Self-test: which substitutions make a better binder for a LuxR-family response regulator?

The target is a LuxR-family two-component transcriptional regulator from Dyadobacter.

Target sequence: MSIQIIIAEDHPLVLAGIQFLLMDHKPDAVITSTADFRKTIAMLEKQKFDLLIMDINLPGGDKVGMVHSVRLRQPEIPILVCSSYDEQLYALPFLKAGANGYISKTAINEEFKNAVDKVLSGQTYASAEVMQNAFRQLFNAKGPEESVSDKLSGRELEVALLLVKGVPAKSISEQLNLSPSSVSIYKAKIFEKLGVDNVIQLTTYFELNG

Starting design, a 78-residue minibinder: GLRELVDLQRELSEQEEPEEEEAVSILERFMPAVRRAARNATPEERREIRRLIDRMGPILQELIRYHERERMRRRRGQ

Predicted starting complex, target first:
Amino acid sequence: MSIQIIIAEDHPLVLAGIQFLLMDHKPDAVITSTADFRKTIAMLEKQKFDLLIMDINLPGGDKVGMVHSVRLRQPEIPILVCSSYDEQLYALPFLKAGANGYISKTAINEEFKNAVDKVLSGQTYASAEVMQNAFRQLFNAKGPEESVSDKLSGRELEVALLLVKGVPAKSISEQLNLSPSSVSIYKAKIFEKLGVDNVIQLTTYFELNG
Amino acid sequence: GLRELVDLQRELSEQEEPEEEEAVSILERFMPAVRRAARNATPEERREIRRLIDRMGPILQELIRYHERERMRRRRGQ
């Protein structure tokens, strides 16, 4: 049976580069590609894949939440994130969310082939710098990590999700049947509980912890 | 054959900054050309094909770095 690989990437040059390396490295693999997250999810609902190579800046995607959405459709699919985002900031959050590897788009070369092999074999791939950073965090860690859903009430989470989507407070009031003062109170509580000072920081928090 | 591969690689590497669509076209043509060249290749020809494939990696990496940097700059600079 041929290995089934799905590549979720909207940048044509990056897609062509990944396909080039895979055709060289895994000549018998069958490659499917998608250019947005909704189509990616639709394909995962229709067909089983042995590997997902996923850009995190894909149209329709919500960063770390993308990993959770993929797991809902294919719980065991190996996920290799391939991203232009700074791996020192983004790799560990995605790995904690359940991705099996994180590689920079600037490493689309022999290191990419190594990453594919490791992830397909059930191992975790990350750069040496990311792995070193992960070890430092383990040595300095205090207490167990909490998910966003553990820190916020259900109503707080609903407000927070709309805020990170850029929904204006007035629209949040209308959508959730809350007074403007209630939205302001929820916003303040969310900021306090998550340790952020503004919506930009809140958005970053969800991108990294969601 | 090998000449097709050399020509494709030359097209890509001789331009300092090829347009994205041109680079995509060359890359999409390269691996099928590799498979055609490999069908009846001698051991020496297979080694040369491997060398050509390996040289595409750094070229591809630089192209992606350039175009991704420009994409990111536009998002932040606007």

Every structure and every outcome below is computed, not measured, so whatever is said here about binding is a prediction.

Trial 1. Two substitutions are made in the starting design: F30T, on binder helix 2, swaps a large aromatic side chain for a small polar one, and H67Y, on helix 3, swaps histidine for the bulkier tyrosine. How does the pair compare with the starting design?

Result: The double variant is a far poorer predicted binder, so the starting design stays the best design so far. Before the change, the binder's Phe30 packs against the target's Phe20, and its His67 against the target's Leu13. Afterwards the model places neither Thr30 nor Tyr67 reliably. Threonine probably cannot replace the aromatic surface that Phe30 offers Phe20, but the two changes came together and their shares cannot be separated.

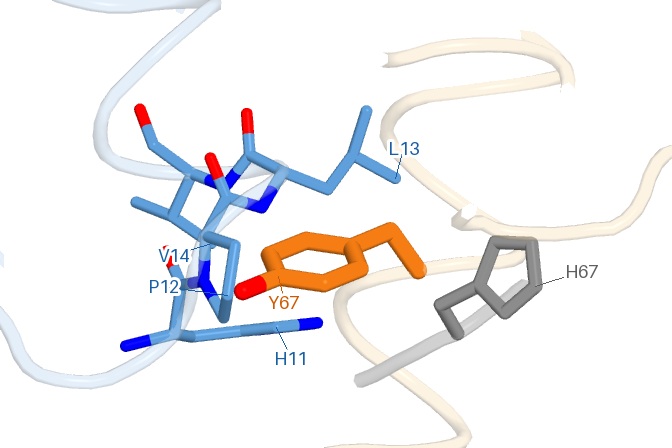
Close-up of H67Y, with the variant laid onto the earlier design's pose: old side chain gray, new one orange, and the target's His11, Pro12, Leu13 and Val14 blue. Here and below, any dashes link polar atoms that lie close in one sampled model; the discussion ignores those that don't recur across predictions.

Trial 2. The starting design now takes M31L on helix 2, one hydrophobic side chain for another, and R71L on helix 3, which removes a positive charge. Does the pair help or hurt?

Result: It ranks far worse, and the best design so far is unchanged. Leu31 still packs on the target's Phe20 and Met23, just as Met31 does. At position 71 the difference is larger: Arg71 forms a salt bridge with the target's Asp10 and packs on His11, while Leu71 only grazes His11. Binder Glu20 gains packing on His11. The lost charge pairing is a likely contributor, since leucine cannot answer an acidic residue, though the trial does not isolate it.

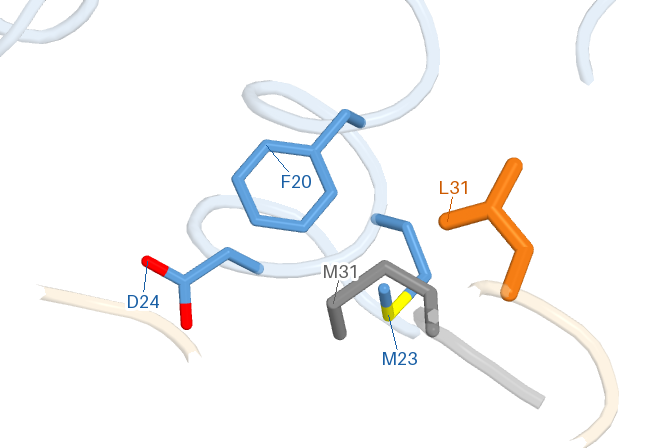
Close-up of M31L, with the target's Phe20, Met23 and Asp24 drawn.

Trial 3. Two helix 3 positions change in the starting design: L63G strips away a whole side chain, and M72Y replaces a flexible hydrophobic residue with an aromatic one. What happens?

Result: The variant comes out far behind in the prediction and is not kept. Leu63 has only a slight contact with the target's Leu13, whereas Met72 packs on the target's Tyr85. Neither replacement is placed with confidence. Glycine is known to loosen helices, which may matter here more than the small contact lost, but the effect of M72Y cannot be told apart from it.

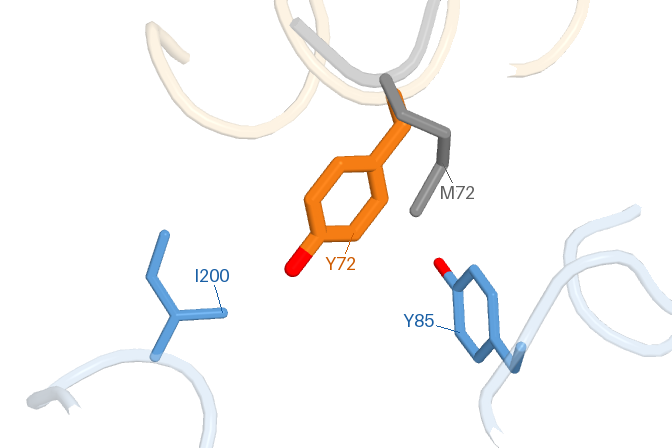
Close-up of M72Y, with the target's Tyr85 and Ile200 drawn.

Trial 4. The starting design receives F30I on helix 2 and L60F on helix 3, so one position loses an aromatic ring and another gains one. Is this an even trade?

Result: Predicted binding is greatly reduced, and the starting design remains in the lead. Ile30 still packs on the target's Phe20, as Phe30 does. Phe60 also packs on Phe20, where Leu60 had packed on Gly17. Several neighbors gain packing: Ala23 on Leu13, Leu27 on Phe20 and Met31 on Gln19. Glu20 loses its packing on Leu13. More contacts do not mean a better ranking here. The bulk of Phe60 may force an unfavorable rearrangement, but the contacts do not settle it.

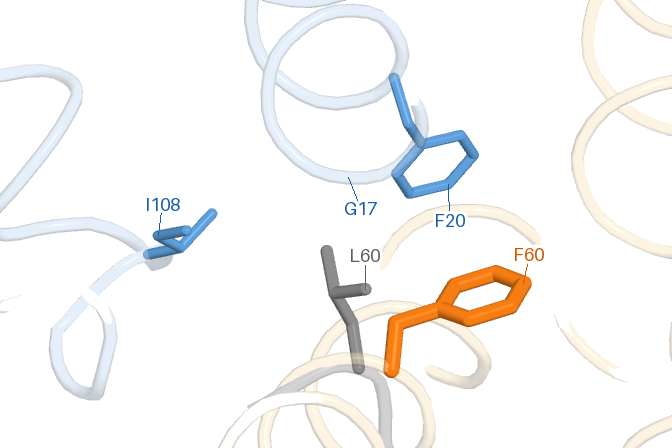
Close-up of L60F, with the target's Gly17, Phe20 and Ile108 drawn.

Trial 5. A single substitution, R35L, is made on helix 2 of the starting design, exchanging a long charged side chain for a shorter hydrophobic one. Does it matter?

Result: It does, because the variant is a far poorer predicted binder and is dropped. Arg35 makes only a marginal contact with the target's Met23, and Leu35 has no lasting contact at all. So small a difference does not explain so large a drop, and the cause stays open.

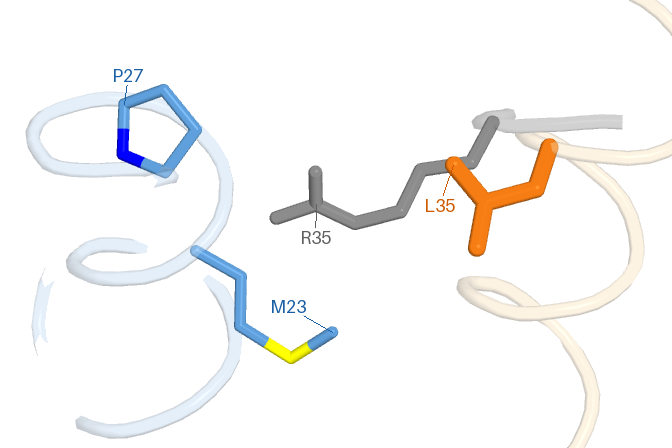
Close-up of R35L, with the target's Met23 and Pro27 drawn.

Trial 6. L60V, again a single substitution in the starting design, trims a helix 3 side chain while keeping it hydrophobic. Better, worse or level?

Result: L60V ranks better and becomes the best design so far. Leu60 packs on the target's Gly17, while Val60 packs on Phe20 instead. Nearby, binder Ile53 also comes to pack on Phe20, and the side chain of Arg35 forms a hydrogen bond to the backbone of the target's Pro27. A plausible reading is that the smaller valine lets the binder settle more comfortably around Phe20.

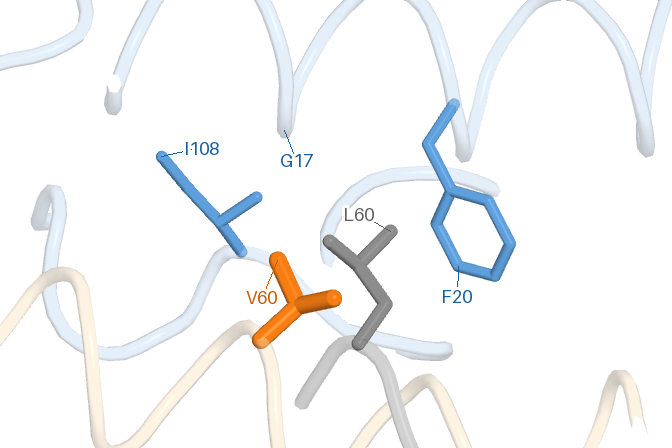
Close-up of L60V, with the target's Gly17, Phe20 and Ile108 drawn.

Trial 7. Into the design carrying L60V go M31I on helix 2 and I64V on helix 3, both exchanges between hydrophobic residues. How does the pair fare?

Result: The new variant comes out ahead in the prediction, so L60V, M31I and I64V together now make up the best design so far. Met31 packs on the target's Phe20, Met23 and Asp24, and Ile31 on Gln19, Phe20 and Met23. Val64 keeps the packing of Ile64 on Leu13, Val14 and Ile108. Glu20 gains packing on His11 and Val34 on Met23, while the hydrogen bond from Arg35 to Pro27 is lost. Compact hydrophobic side chains seem to suit this surface, though the trial does not say which of the two matters more.

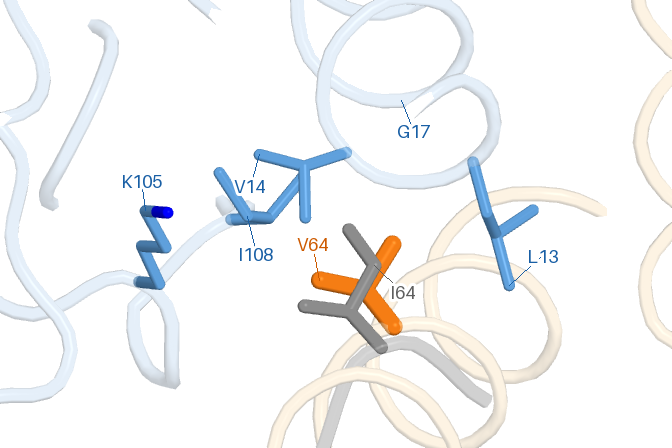
Close-up of I64V, with the target's Leu13, Val14, Gly17, Lys105 and Ile108 drawn.

Trial 8. The best design so far is given A38R on helix 2, which adds a positive charge, and I59L on helix 3. Does the extra charge pay?

Result: Predicted binding is essentially unchanged, and the pair is not carried forward. Ala38 has no lasting contact with the target, while Arg38 forms a salt bridge with the target's Asp24. Position 59 has no steady contact before or after. Asp24 already pairs with binder Arg50, so a second positive partner may add little.

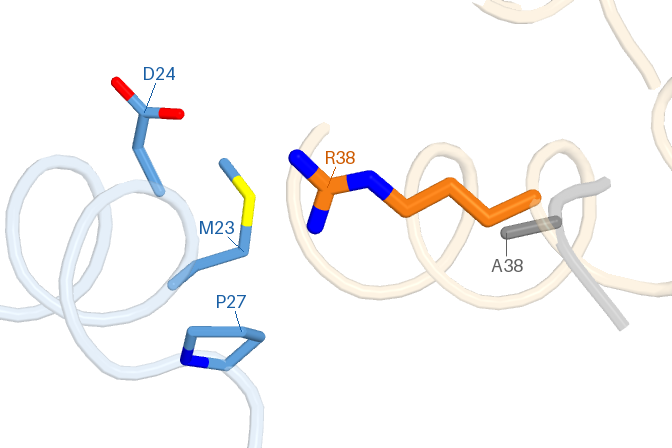
Close-up of A38R, with the target's Met23, Asp24 and Pro27 drawn.

Trial 9. On helix 3 of the best design so far, Q61H replaces one polar side chain with another that carries a ring. Any effect?

Result: The variant ranks about level, and the best design so far stands. Gln61 packs on the target's Ile108 and Asn109, and His61 keeps only the packing on Asn109. The prediction appears tolerant of either polar residue here.

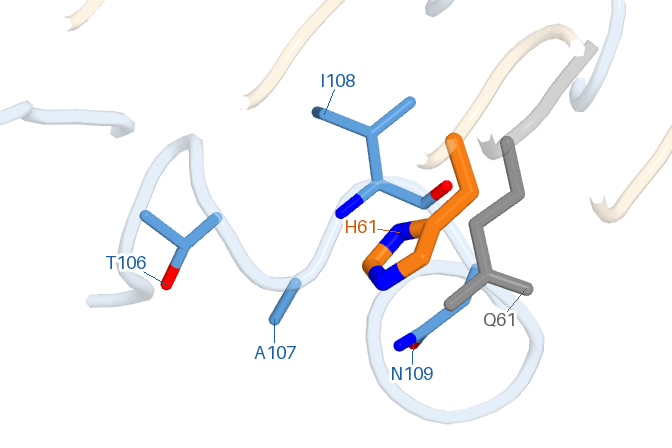
Close-up of Q61H, with the target's Thr106, Ala107, Ile108 and Asn109 drawn.

Trial 10. R75F, near the end of helix 3, turns a positively charged residue of the best design so far into an aromatic one. What does the prediction say?

Result: There is no real change in predicted binding, and R75F is not adopted. Arg75 forms a salt bridge with the target's Asp10, and Phe75 has no steady contact. The loss may be cushioned by binder Arg71, which also pairs with Asp10.

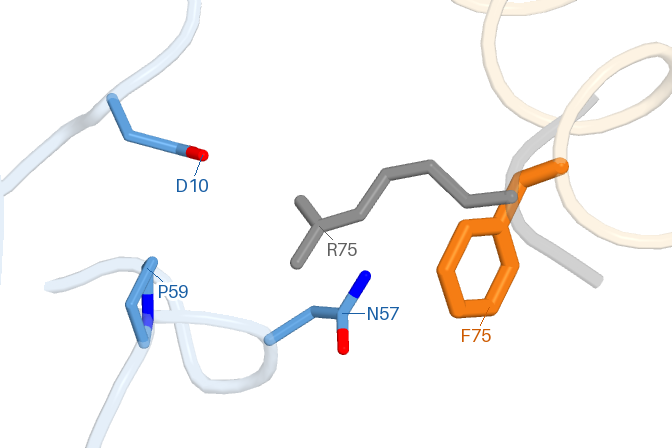
Close-up of R75F, with the target's Asp10, Asn57 and Pro59 drawn.

Trial 11. V60L and V64I restore the larger hydrophobic side chains at two helix 3 positions of the best design so far, leaving Ile31 in place. Is bigger better?

Result: The variant is a poorer predicted binder, and the two valines stay. Leu60 packs on the target's Gly17 and Phe20, where Val60 packs on Phe20 alone. Ile64 touches the same Leu13, Val14 and Ile108 as Val64, and Gln61 gains a hydrogen bond to Asn109. The contacts look no poorer, so they do not explain the drop. Less room for bulk is one possible reason.

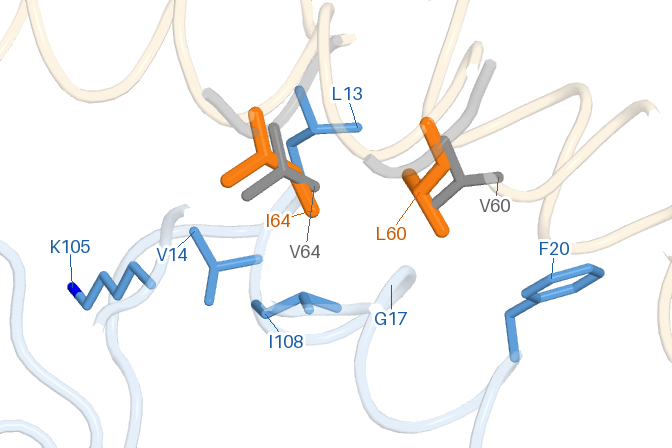
Close-up of V64I and V60L, with the target's Leu13, Val14, Gly17, Phe20, Lys105 and Ile108 drawn.

Trial 12. On helix 3 of the best design so far, R50Q and R65V both remove a positive charge. Can the design spare them?

Result: It ranks about the same, so nothing is carried forward. Arg50 forms a salt bridge with the target's Asp24, and Gln50 replaces it with a hydrogen bond. Val65 packs on Thr106, as Arg65 does. Binder Asp54 now sits near Asp24, a pairing of like charges. The remaining polar and packing contacts may be enough to compensate.

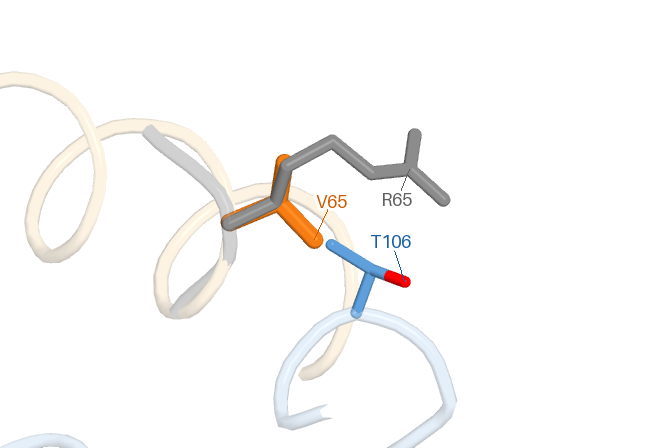
Close-up of R65V, with the target's Thr106 drawn.

Trial 13. I53M and R71T are introduced on helix 3 of the best design so far, the first lengthening a hydrophobic side chain and the second replacing a charged one with a small polar one. What is the verdict?

Result: This variant ranks far worse and is set aside. Met53 packs on the target's Phe20, Met23 and Asp24, where Ile53 packs on Asp24 alone. Arg71, however, gives up its salt bridge with Asp10 and its packing on His11, and Thr71 merely brushes His11. Losing the charge is the likelier cause, but I53M was not tested by itself.

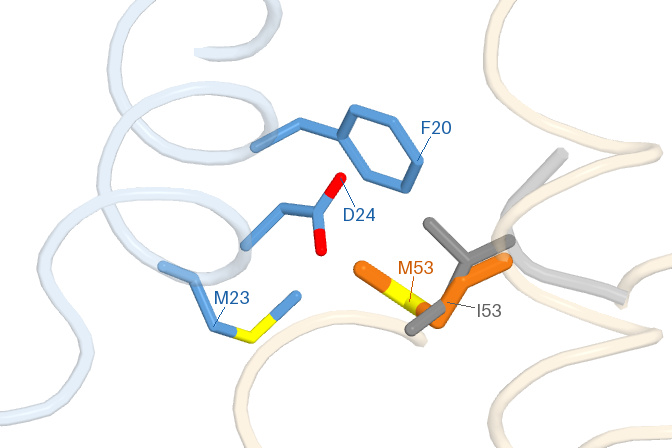
Close-up of I53M, with the target's Phe20, Met23 and Asp24 drawn.

Trial 14. P32A replaces a proline within helix 2 of the best design so far with alanine. Does the prediction respond?

Result: Hardly at all, since predicted binding is unchanged and Pro32 remains. Neither residue has a lasting contact with the target, although binder Leu27 gains packing on Phe20. With position 32 away from the target, a flat result is unsurprising.

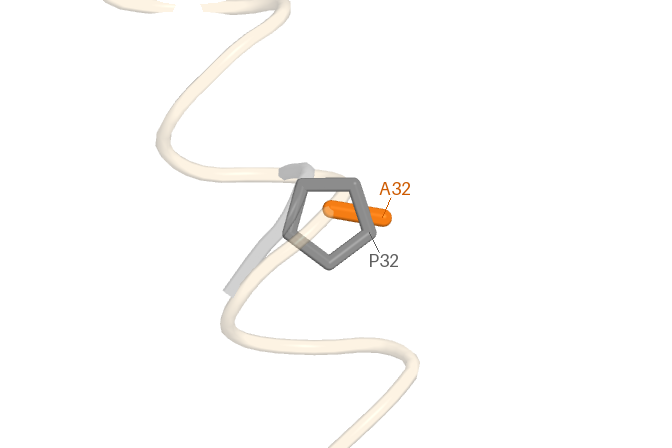
Close-up of P32A, with no target residue near enough to be drawn.

Trial 15. P32A and Q61H are now combined in the best design so far. Do they achieve more together?

Result: The pair neither gains nor loses meaningfully in rank, and the best design so far is kept. Position 32 still has no steady contact. His61 packs on the target's Asn109 and forms hydrogen bonds to Asn109 and to the backbone of Thr106, while the packing of Gln61 on Ile108 is gone. The new polar contacts may simply offset what is lost.

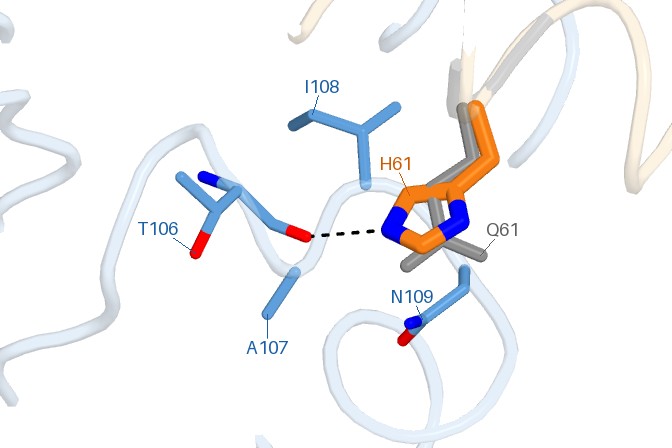
Close-up of Q61H, with the target's Thr106, Ala107, Ile108 and Asn109 drawn.

Trial 16. R76E reverses a charge near the end of helix 3 in the best design so far. Does the sign matter?

Result: Not noticeably, as the variant is on a par in predicted binding and is not taken up. Neither Arg76 nor Glu76 holds a steady contact with the target, which fits the lack of response.

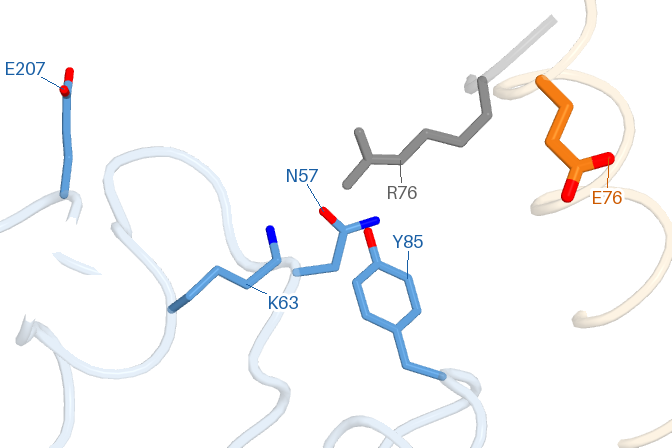
Close-up of R76E, with the target's Asn57, Lys63, Tyr85 and Glu207 drawn.

Trial 17. E17H changes an acidic residue to histidine in the loop before helix 2 of the best design so far. What follows?

Result: Predicted binding stays about the same, and Glu17 is retained. Position 17 has no lasting contact either way. Val64 no longer packs on the target's Ile108, a change that the ranking does not reflect.

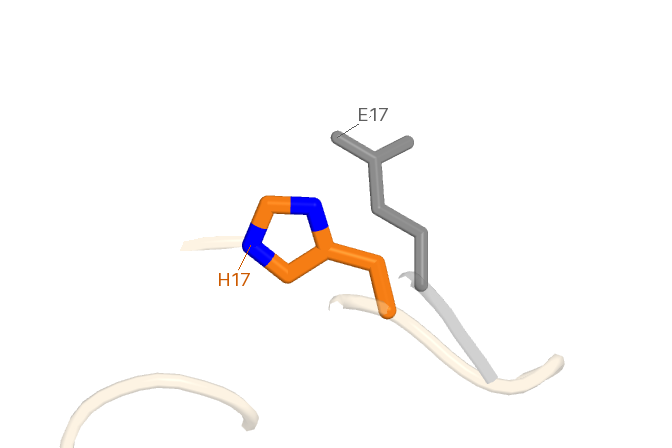
Close-up of E17H, with no target residue near enough to be drawn.

The overall best is therefore the design from trial 7, which differs from the start by M31I, L60V and I64V and is a better predicted binder than it.

Final design: GLRELVDLQRELSEQEEPEEEEAVSILERFIPAVRRAARNATPEERREIRRLIDRMGPIVQELVRYHERERMRRRRGQ

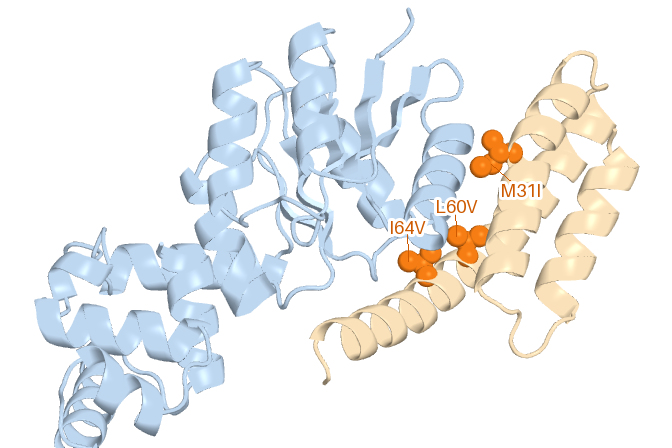
The whole final complex, with the target pale blue, the binder pale orange, and the side chains that differ from the start shown as orange spheres.

What does this target want from a binder? The predictions favor two helices that present a hydrophobic center with charged residues around it. On helix 2, Val24, Leu27, Phe30 and Ile31 pack along the target's Pro12, Leu13, Ala16, Phe20 and Met23. Keeping an aromatic residue at position 30 looks prudent, since both replacements fell far behind, though each had a companion. On helix 3, valine is favored at position 60: L60V helped alone, and larger residues there appeared only in losing pairs. Valine at position 64 also belongs to the best design, but its own effect was never isolated.

For charge, the predictions favor arginine at position 71, facing Asp10. Both variants without it ranked far worse, again with companions. Glu68, which pairs with Lys105 and hydrogen-bonds to His11 and Ser84, was never varied, so its importance is only inferred. Arg35 should be kept even though its contacts do not explain why. Arg75 appears replaceable, as does Arg50 when glutamine takes its place, and position 61 accepts glutamine or histidine.

What to avoid, on these predictions, is extra bulk at position 60, the loss of Arg71, and the assumption that more contacts mean better binding. Changes at positions 17, 32 and 76, which lack steady contact with the target, made little difference.